Engineer: The target is an amino acid ABC transporter substrate-binding protein from Alphaproteobacteria: MPLKARWMTCLSAALTLSASSAFATEKLLVVADEWPPFSGATLPNMGISLDVTQAVLVRAGYQVELAILPWTRVVSGAKSGEYDIITSLFLDTEFEKSLTYSDPFFTTEVKFVRKAGSDIVFDGLDSLKPYVIAVGTGFLYEPEFDSATYLNKFEVTTAIQGVRMVAAGRVDLTLDSTDVIRHAIQSEAPQLIDQVELFGPPLATPEIHMAVSKTRTDHEEIAAAFNAALVEMKADGSLDALLQKHTQN

The starting binder is a nanobody: QVQLVETGGGLVQPGGSLRLSCTASGFIFRDYTMNWVRQAPGKGLEWLSSINGKTGGTLYADSVKGRFTISRDNAKNTLYLQMNSLQPDDTAVYFCAKSELGALIEDFDYWGQGTQVTVSS

In silico complex, binder last:
Amino acid sequence: MPLKARWMTCLSAALTLSASSAFATEKLLVVADEWPPFSGATLPNMGISLDVTQAVLVRAGYQVELAILPWTRVVSGAKSGEYDIITSLFLDTEFEKSLTYSDPFFTTEVKFVRKAGSDIVFDGLDSLKPYVIAVGTGFLYEPEFDSATYLNKFEVTTAIQGVRMVAAGRVDLTLDSTDVIRHAIQSEAPQLIDQVELFGPPLATPEIHMAVSKTRTDHEEIAAAFNAALVEMKADGSLDALLQKHTQN
Amino acid sequence: QVQLVETGGGLVQPGGSLRLSCTASGFIFRDYTMNWVRQAPGKGLEWLSSINGKTGGTLYADSVKGRFTISRDNAKNTLYLQMNSLQPDDTAVYFCAKSELGALIEDFDYWGQGTQVTVSS
């Protein structure tokens, strides 16, 4: 029983109740682009990144709305404050100017794909100079590779188009997350599984994050709350259980 | 209505040169990949070259690399193929084709009527 148990002290009780209700009812808009299996409109729970990001934010006490948008709209919307959060995102120094990154919740490899049985080797970026490399328009793979104008890049729309072009001998190489390459072959062109191969050391082993738009005054608070909830979910096994649903389904 | 019209074919002696043109209409030319394909007598379609609309990036088949040059003029909605060091094996009907970025020959969506190139001594 509070020491102020009278109705005449209901201003304190009403203010306490109002403050609790206001914090508990905030809804965050979380966006990503189409990048299976990490994010996608038709994937179970909209993919690994959106499912994890939602679950962790809900654990942290937020309400969430999810959307899949074209990449150019995702980037501009988060920077302008049209949306609150981007997920399915590699760390990038340019994005850090506009976004506050969470701790990572997933790790992937970025590897090159060659025609099966090819003798192409990856031994640093200079070893790639003789080859034509299919790259996704606007994709970020790894900063040194992305800025390497001395490499012969040919733009494609999707990861599977890059894979198909390697199989047909139209380009020598393509690249993406190994998770994306395997998913794309399995879902769109399973006949290619033995015609191409991931090879060599990884170009990168990037981590996947969510990030909060700095147009919000509470961007550091949201990222910190996400990180704290993520630690709890790692410790109690619920993150692992959530991730296993995506690999077993 | 999408239209692609090839011109510039003809008879040429071995070692000679030709420049093919393809005039495009009915779509936003700079947004699409343009392609050259040929069909030699009694043979299937052979992809030769592609050029991206936005980046200008090019691909060549090994059979023509170093001899053929693809280019485009987006202001004129025109695709070109400069063919040098022509040999009798280059005798074919040459087609231009419109495609999405990264498409292969089976997925090219619109084709021209073709223009005949004959290399004969």

How does it sit on the target?

Analyst: Every structure and outcome here is a computed prediction, and none comes from an assay. Numbering runs sequentially along each chain, without an antibody scheme.

In the binder's CDR2, N52 and T55 rest on target strand residues F154 and E155 respectively, while L59 meets target V132, F154 and V171. In CDR3, L101 lies against the same strand, and L104 covers target helix residues R164, M165 and A168, plus R170 in the following loop. That arginine also touches binder framework residue W47 and hydrogen-bonds to binder S50 and the A103 backbone.

Engineer: What does L101->A do in the binder's CDR3?

Analyst: Predicted binding is far stronger, and this design becomes the template, the best so far and the base for further changes. Leucine touches target E155 and V156, with a backbone hydrogen bond to Q161. Alanine keeps V156, and its backbone bonds to target T157 instead. Binder N52 gains a hydrogen bond to the target's E155 backbone, although binder S50 loses its bond to R170. Shedding bulk may let the loops settle better along the strand.

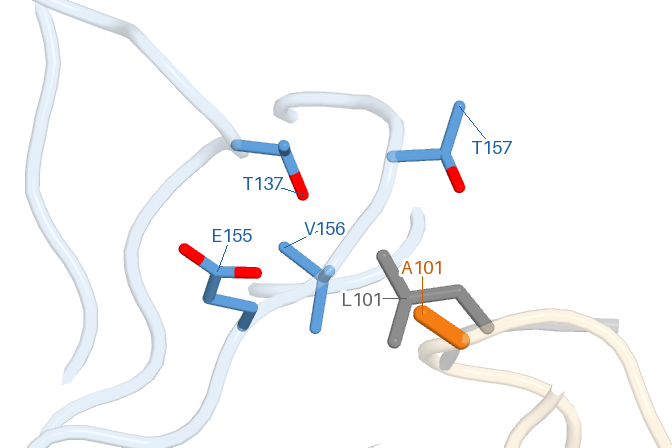
Binder L101->A beside target T137, E155, V156 and T157, with the old side chain gray, the new one orange and target residues blue. In every panel, a dashed line is a polar contact in that particular model; the text goes by what most predictions agree on, which may be fewer bonds.

Engineer: What about T58->S in CDR2 together with G102->R in CDR3?

Analyst: The pair ranks far worse. In the template, T58 only grazes target F154, and G102 lightly touches the target's strand and helix. The new design has no reliable placement, so the contacts cannot show which change is responsible.

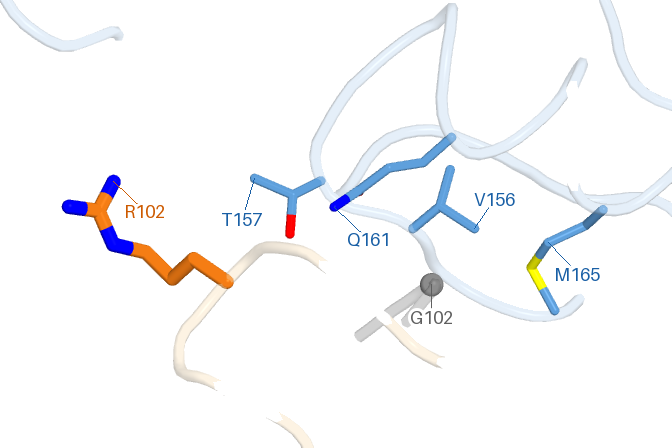
Binder G102->R, laid onto the template's pose, near target V156, T157, Q161 and M165.

Engineer: And G57->D with L104->E?

Analyst: Together they are computed to be very unfavorable. Binder G57 sits at the fringe of target K153 and F154, while L104 leans on target A168 and R170. No dependable pose emerges with the two acids. Losing leucine's nonpolar surface could matter, but the two effects are not separated.

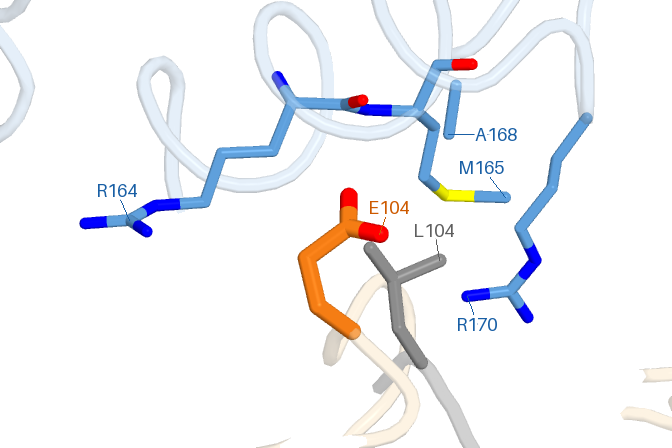
Binder L104->E with target R164, M165, A168 and R170.

Engineer: How does L59->F fare in CDR2?

Analyst: It ranks far lower than the template. Leucine fits against target V132, F154 and V171, whereas with phenylalanine the binder's position is uncertain. Both are hydrophobic, so the larger, rigid ring may be a poor shape for this patch.

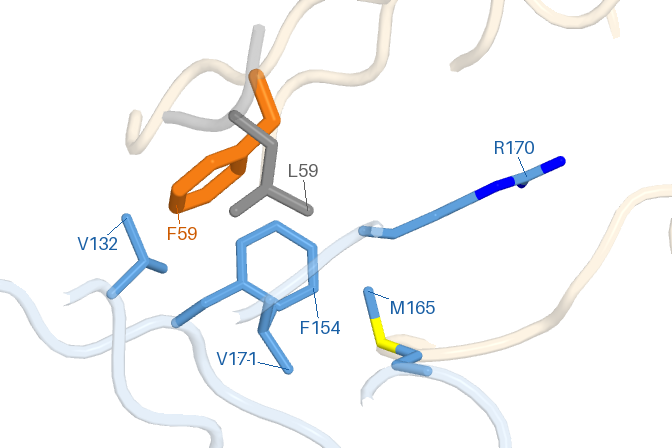
Binder L59->F among target V132, F154, M165, R170 and V171.

Engineer: What happens with A101->N?

Analyst: Predicted binding is stronger, making this the new template. Asparagine retains alanine's contact with target V156 and its backbone bonding to T157, now including a backbone-to-backbone hydrogen bond. It also touches target E155 and hydrogen-bonds to T137. A compact amide seems able to use polar partners that a methyl group cannot.

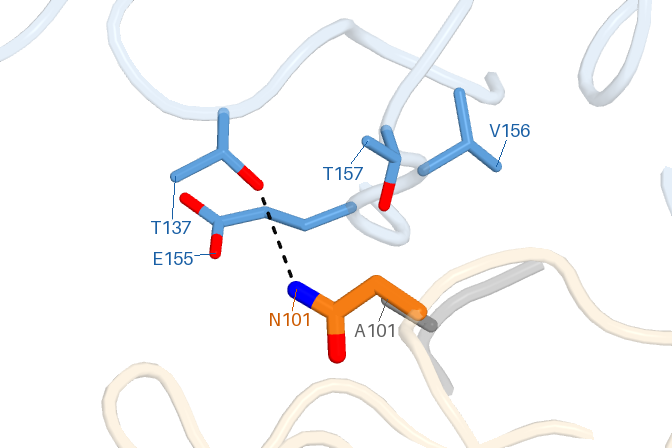
Binder A101->N beside target T137, E155, V156 and T157.

Engineer: And L104->G on that template?

Analyst: That design ranks far worse. Here leucine lies against target M165 and R170, and without its side chain the complex cannot be placed with confidence. Glycine probably gives up useful nonpolar contact and may also loosen CDR3.

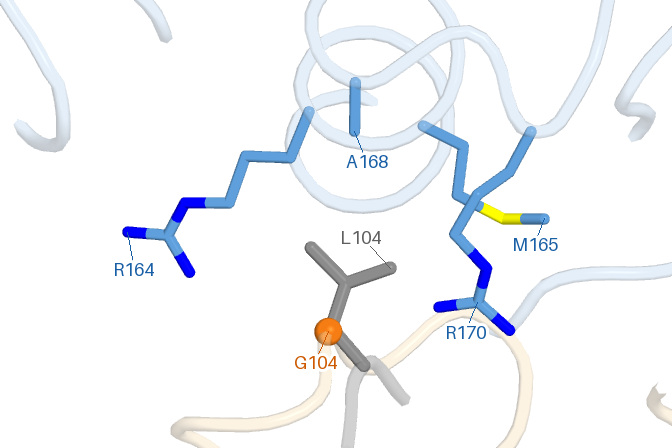
Binder L104->G near target R164, M165, A168 and R170.

Engineer: Suppose L59->T and N101->G come together?

Analyst: The combination ranks higher, and both changes pass into the template. At binder position 59, leucine touches target F154, M165 and V171. Threonine keeps F154 and adds a hydrogen bond to the target's R170 backbone. Glycine gives up asparagine's contacts and bonds through its backbone to target Q161, while binder L104 loses contact with R170. The new bonds may outweigh those losses, but neither change can take the credit alone.

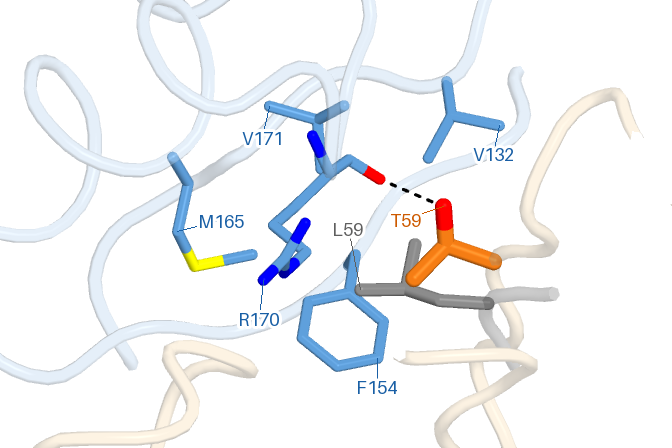
Binder L59->T among target V132, F154, M165, R170 and V171.

Engineer: What does G57->K do in CDR2?

Analyst: Predicted binding is weaker. Glycine only brushes target K153 and F154, whereas the new lysine presses against K153. That added contact brings two positive side chains together, which may be the cost, or the loop may need glycine's flexibility.

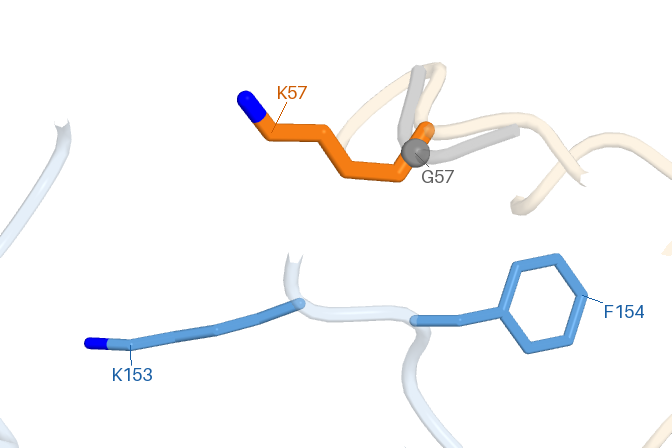
Binder G57->K next to target K153 and F154.

Engineer: How about T33->G in CDR1 with L104->Y in CDR3?

Analyst: This design ranks lower. Binder position 33 loses its faint touch on target F154. Tyrosine meets target A168 in place of leucine's R164 and M165, and binder G101 loses its bond to target Q161. The ring may sit less well on the helix, though the CDR1 change could contribute too.

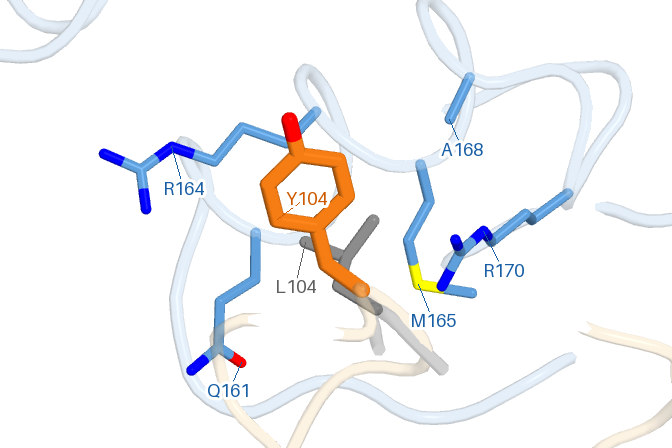
Binder L104->Y with target Q161, R164, M165, A168 and R170.

Engineer: And A103->G?

Analyst: It ranks about the same, so the template keeps alanine. Alanine's side-chain contact with target F154, M165 and R170 disappears, but the backbone hydrogen bond to R170 survives. That suggests the backbone matters more here than the methyl group.

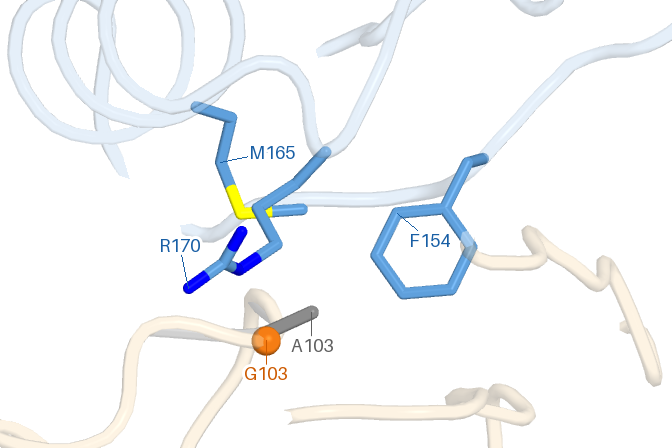
Binder A103->G beside target F154, M165 and R170.

Engineer: What comes of G101->L plus L104->W?

Analyst: The pair is computed to be unfavorable. Leucine at 101 touches target T137, E155 and V156 but lacks glycine's bond to Q161. Tryptophan keeps target R164 and M165 and adds A168 and R170. Meanwhile, binder A103 loses both its contact with target F154 and its backbone bond to R170. The combined bulk appears to gain surface at the expense of CDR3's hydrogen bonds.

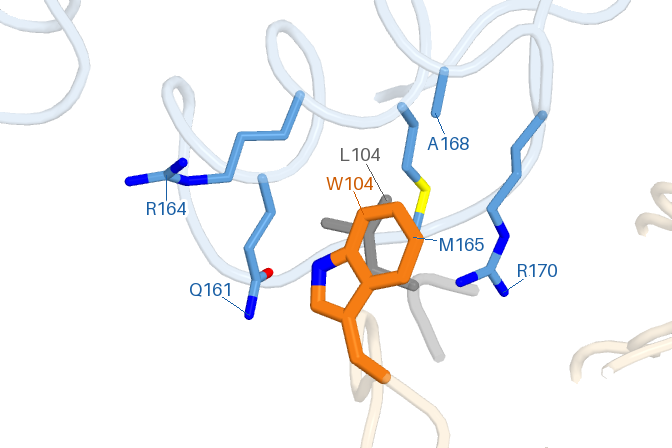
Binder L104->W with target Q161, R164, M165, A168 and R170.

Engineer: What does G102->R do by itself?

Analyst: Predicted binding is far weaker. Glycine lies lightly against target F154, E155, V156, Q161 and M165. With arginine the binder shifts, and the new residue only skims target T157. Binder A103 comes off target F154, and binder L104 leaves target R164 and M165. There seems to be too little room for so long a side chain.

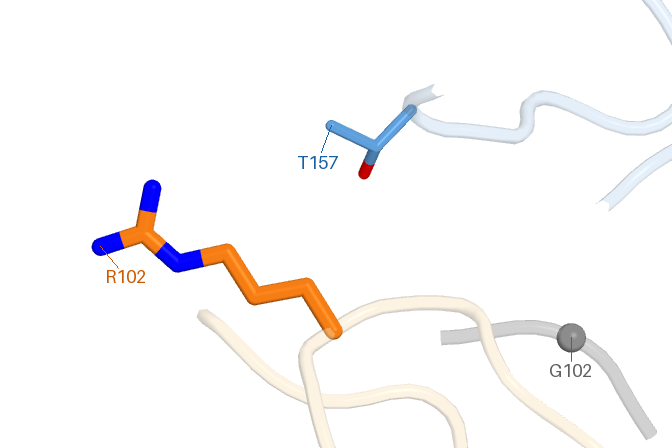
Binder G102->R near target T157, with the old binder laid onto the new pose.

Engineer: And S50->L in CDR2?

Analyst: It ranks far worse. Serine sits directly against target F154, and leucine leaves the binder without a trustworthy pose. Crowding of that ring is a plausible cause, though there are no new contacts to confirm it.

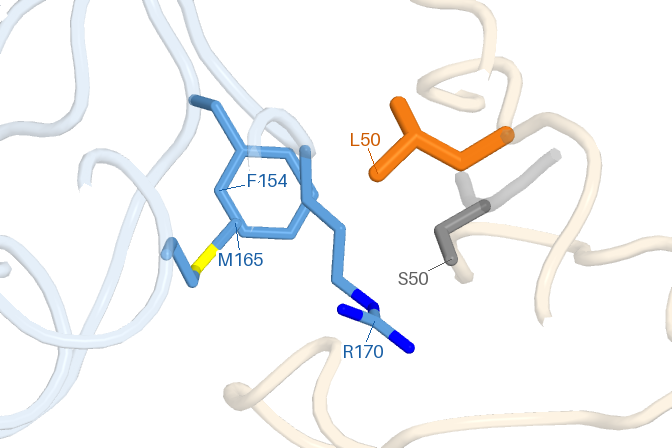
Binder S50->L beside target F154, M165 and R170.

Engineer: What about T59->L combined with G102->R?

Analyst: That combination ranks far lower. Leucine lacks the hydroxyl with which threonine can bond to the target's R170 backbone, and arginine replaces the glycine between the target's strand and helix. No convincing pose results. G102->R is very costly alone, so it may account for much of this, and leucine at 59 does not rescue it.

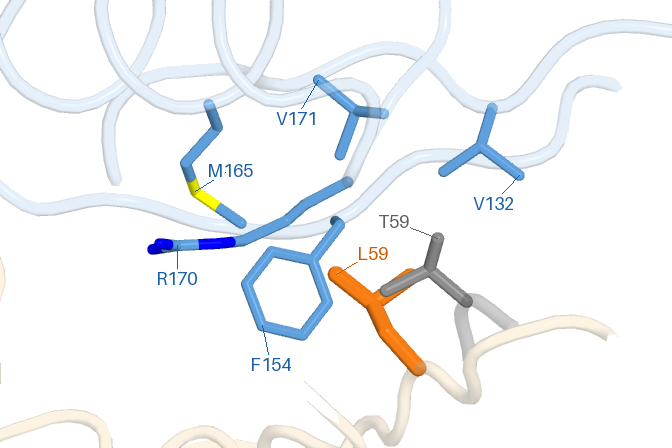
Binder T59->L among target V132, F154, M165, R170 and V171.

Engineer: How does G102->T compare with the template?

Analyst: Predicted binding is essentially unchanged, and glycine stays. Of glycine's light contacts, threonine retains target Q161 and M165, while binder G101 loses its bond to Q161. A short, neutral side chain apparently fits, although the contacts do not explain why losing that bond costs so little.

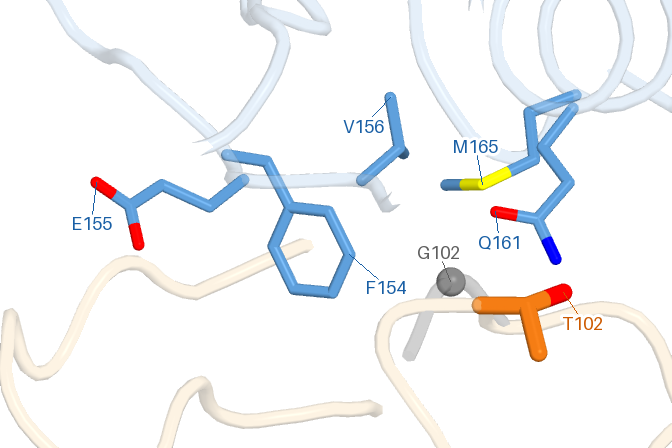
Binder G102->T near target F154, E155, V156, Q161 and M165.

Engineer: What happens with T33->F in CDR1?

Analyst: The change is computed to be highly unfavorable. Phenylalanine makes firmer contact with target F154 than threonine does. However, binder N52 no longer rests on target F154 and E155, and binder A103 also loses F154. The new ring seems to displace neighbors that serve this spot better.

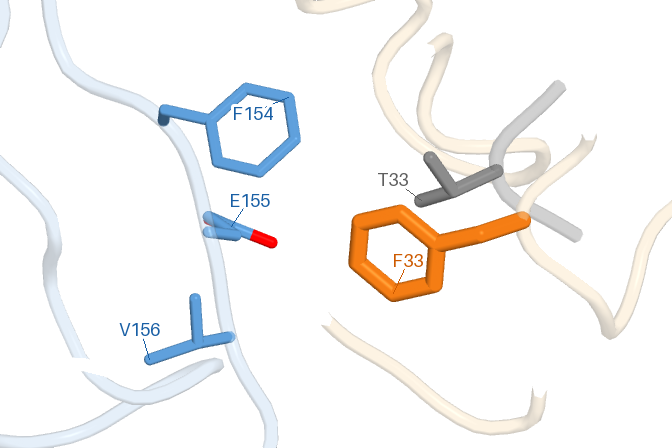
Binder T33->F beside target F154, E155 and V156.

Engineer: And G102->K in CDR3?

Analyst: It ranks far worse. Of the target residues around glycine, lysine grazes only Q161, and binder A103 loses contact with target F154. Alongside arginine and threonine, this suggests that position 102 tolerates a short side chain but not a long, positive one.

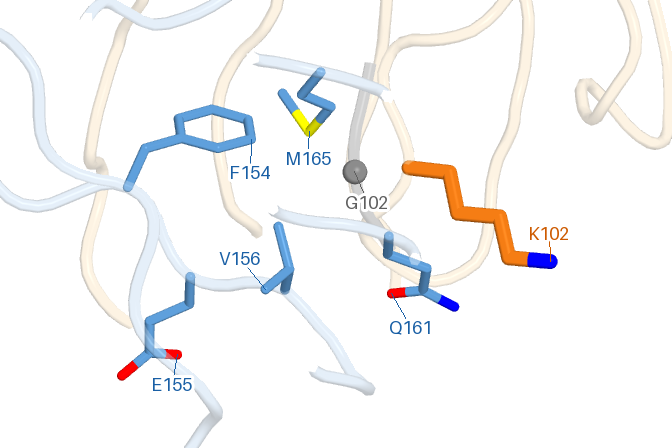
Binder G102->K near target F154, E155, V156, Q161 and M165.

Engineer: Which design is best overall?

Analyst: It is the one carrying L59->T and L101->G relative to the start, with position 101 passing through alanine and asparagine on the way. It ranks far better than the starting design, and its interface is predicted with confidence. Its sequence is: QVQLVETGGGLVQPGGSLRLSCTASGFIFRDYTMNWVRQAPGKGLEWLSSINGKTGGTTYADSVKGRFTISRDNAKNTLYLQMNSLQPDDTAVYFCAKSEGGALIEDFDYWGQGTQVTVSS

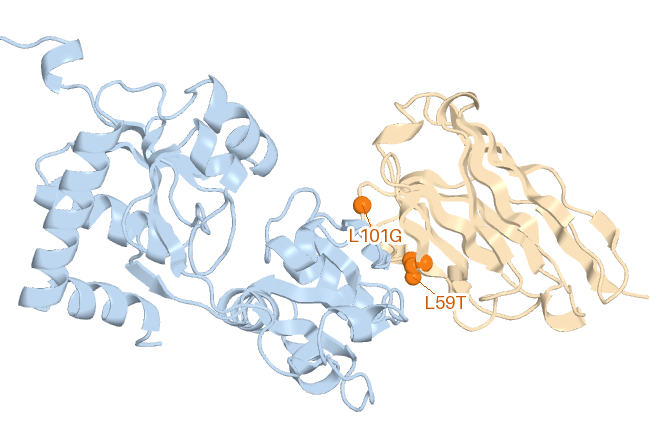
The whole final complex, with the target pale blue, the binder pale orange and the side chains that differ from the start as orange spheres.

Engineer: So what does this target want from a binder?

Analyst: The predictions favor compact residues gathered around target F154, supported by hydrogen bonds involving backbone atoms. In CDR2, that means a small S50, N52 bonding to the target's E155 backbone with T55 alongside, and T59 bonding to the target's R170 backbone. Binder W47 also rests on that arginine.

In CDR3, they favor a small or compact polar residue over leucine at 101, glycine or threonine at 102, and alanine or glycine at 103, whose backbone bonds to target R170. Position 104 does best with leucine, a medium-sized nonpolar side chain against target R164 and M165.

On the binder, the predictions argue against long, positive side chains at 57 and 102, phenylalanine at 33 or 59, leucine at 50 and glycine at 104. Acidic or aromatic residues at 104 also look unpromising, though they appear only alongside other changes. Extra bulk near this site tends to weaken predicted binding, even when it makes new contacts.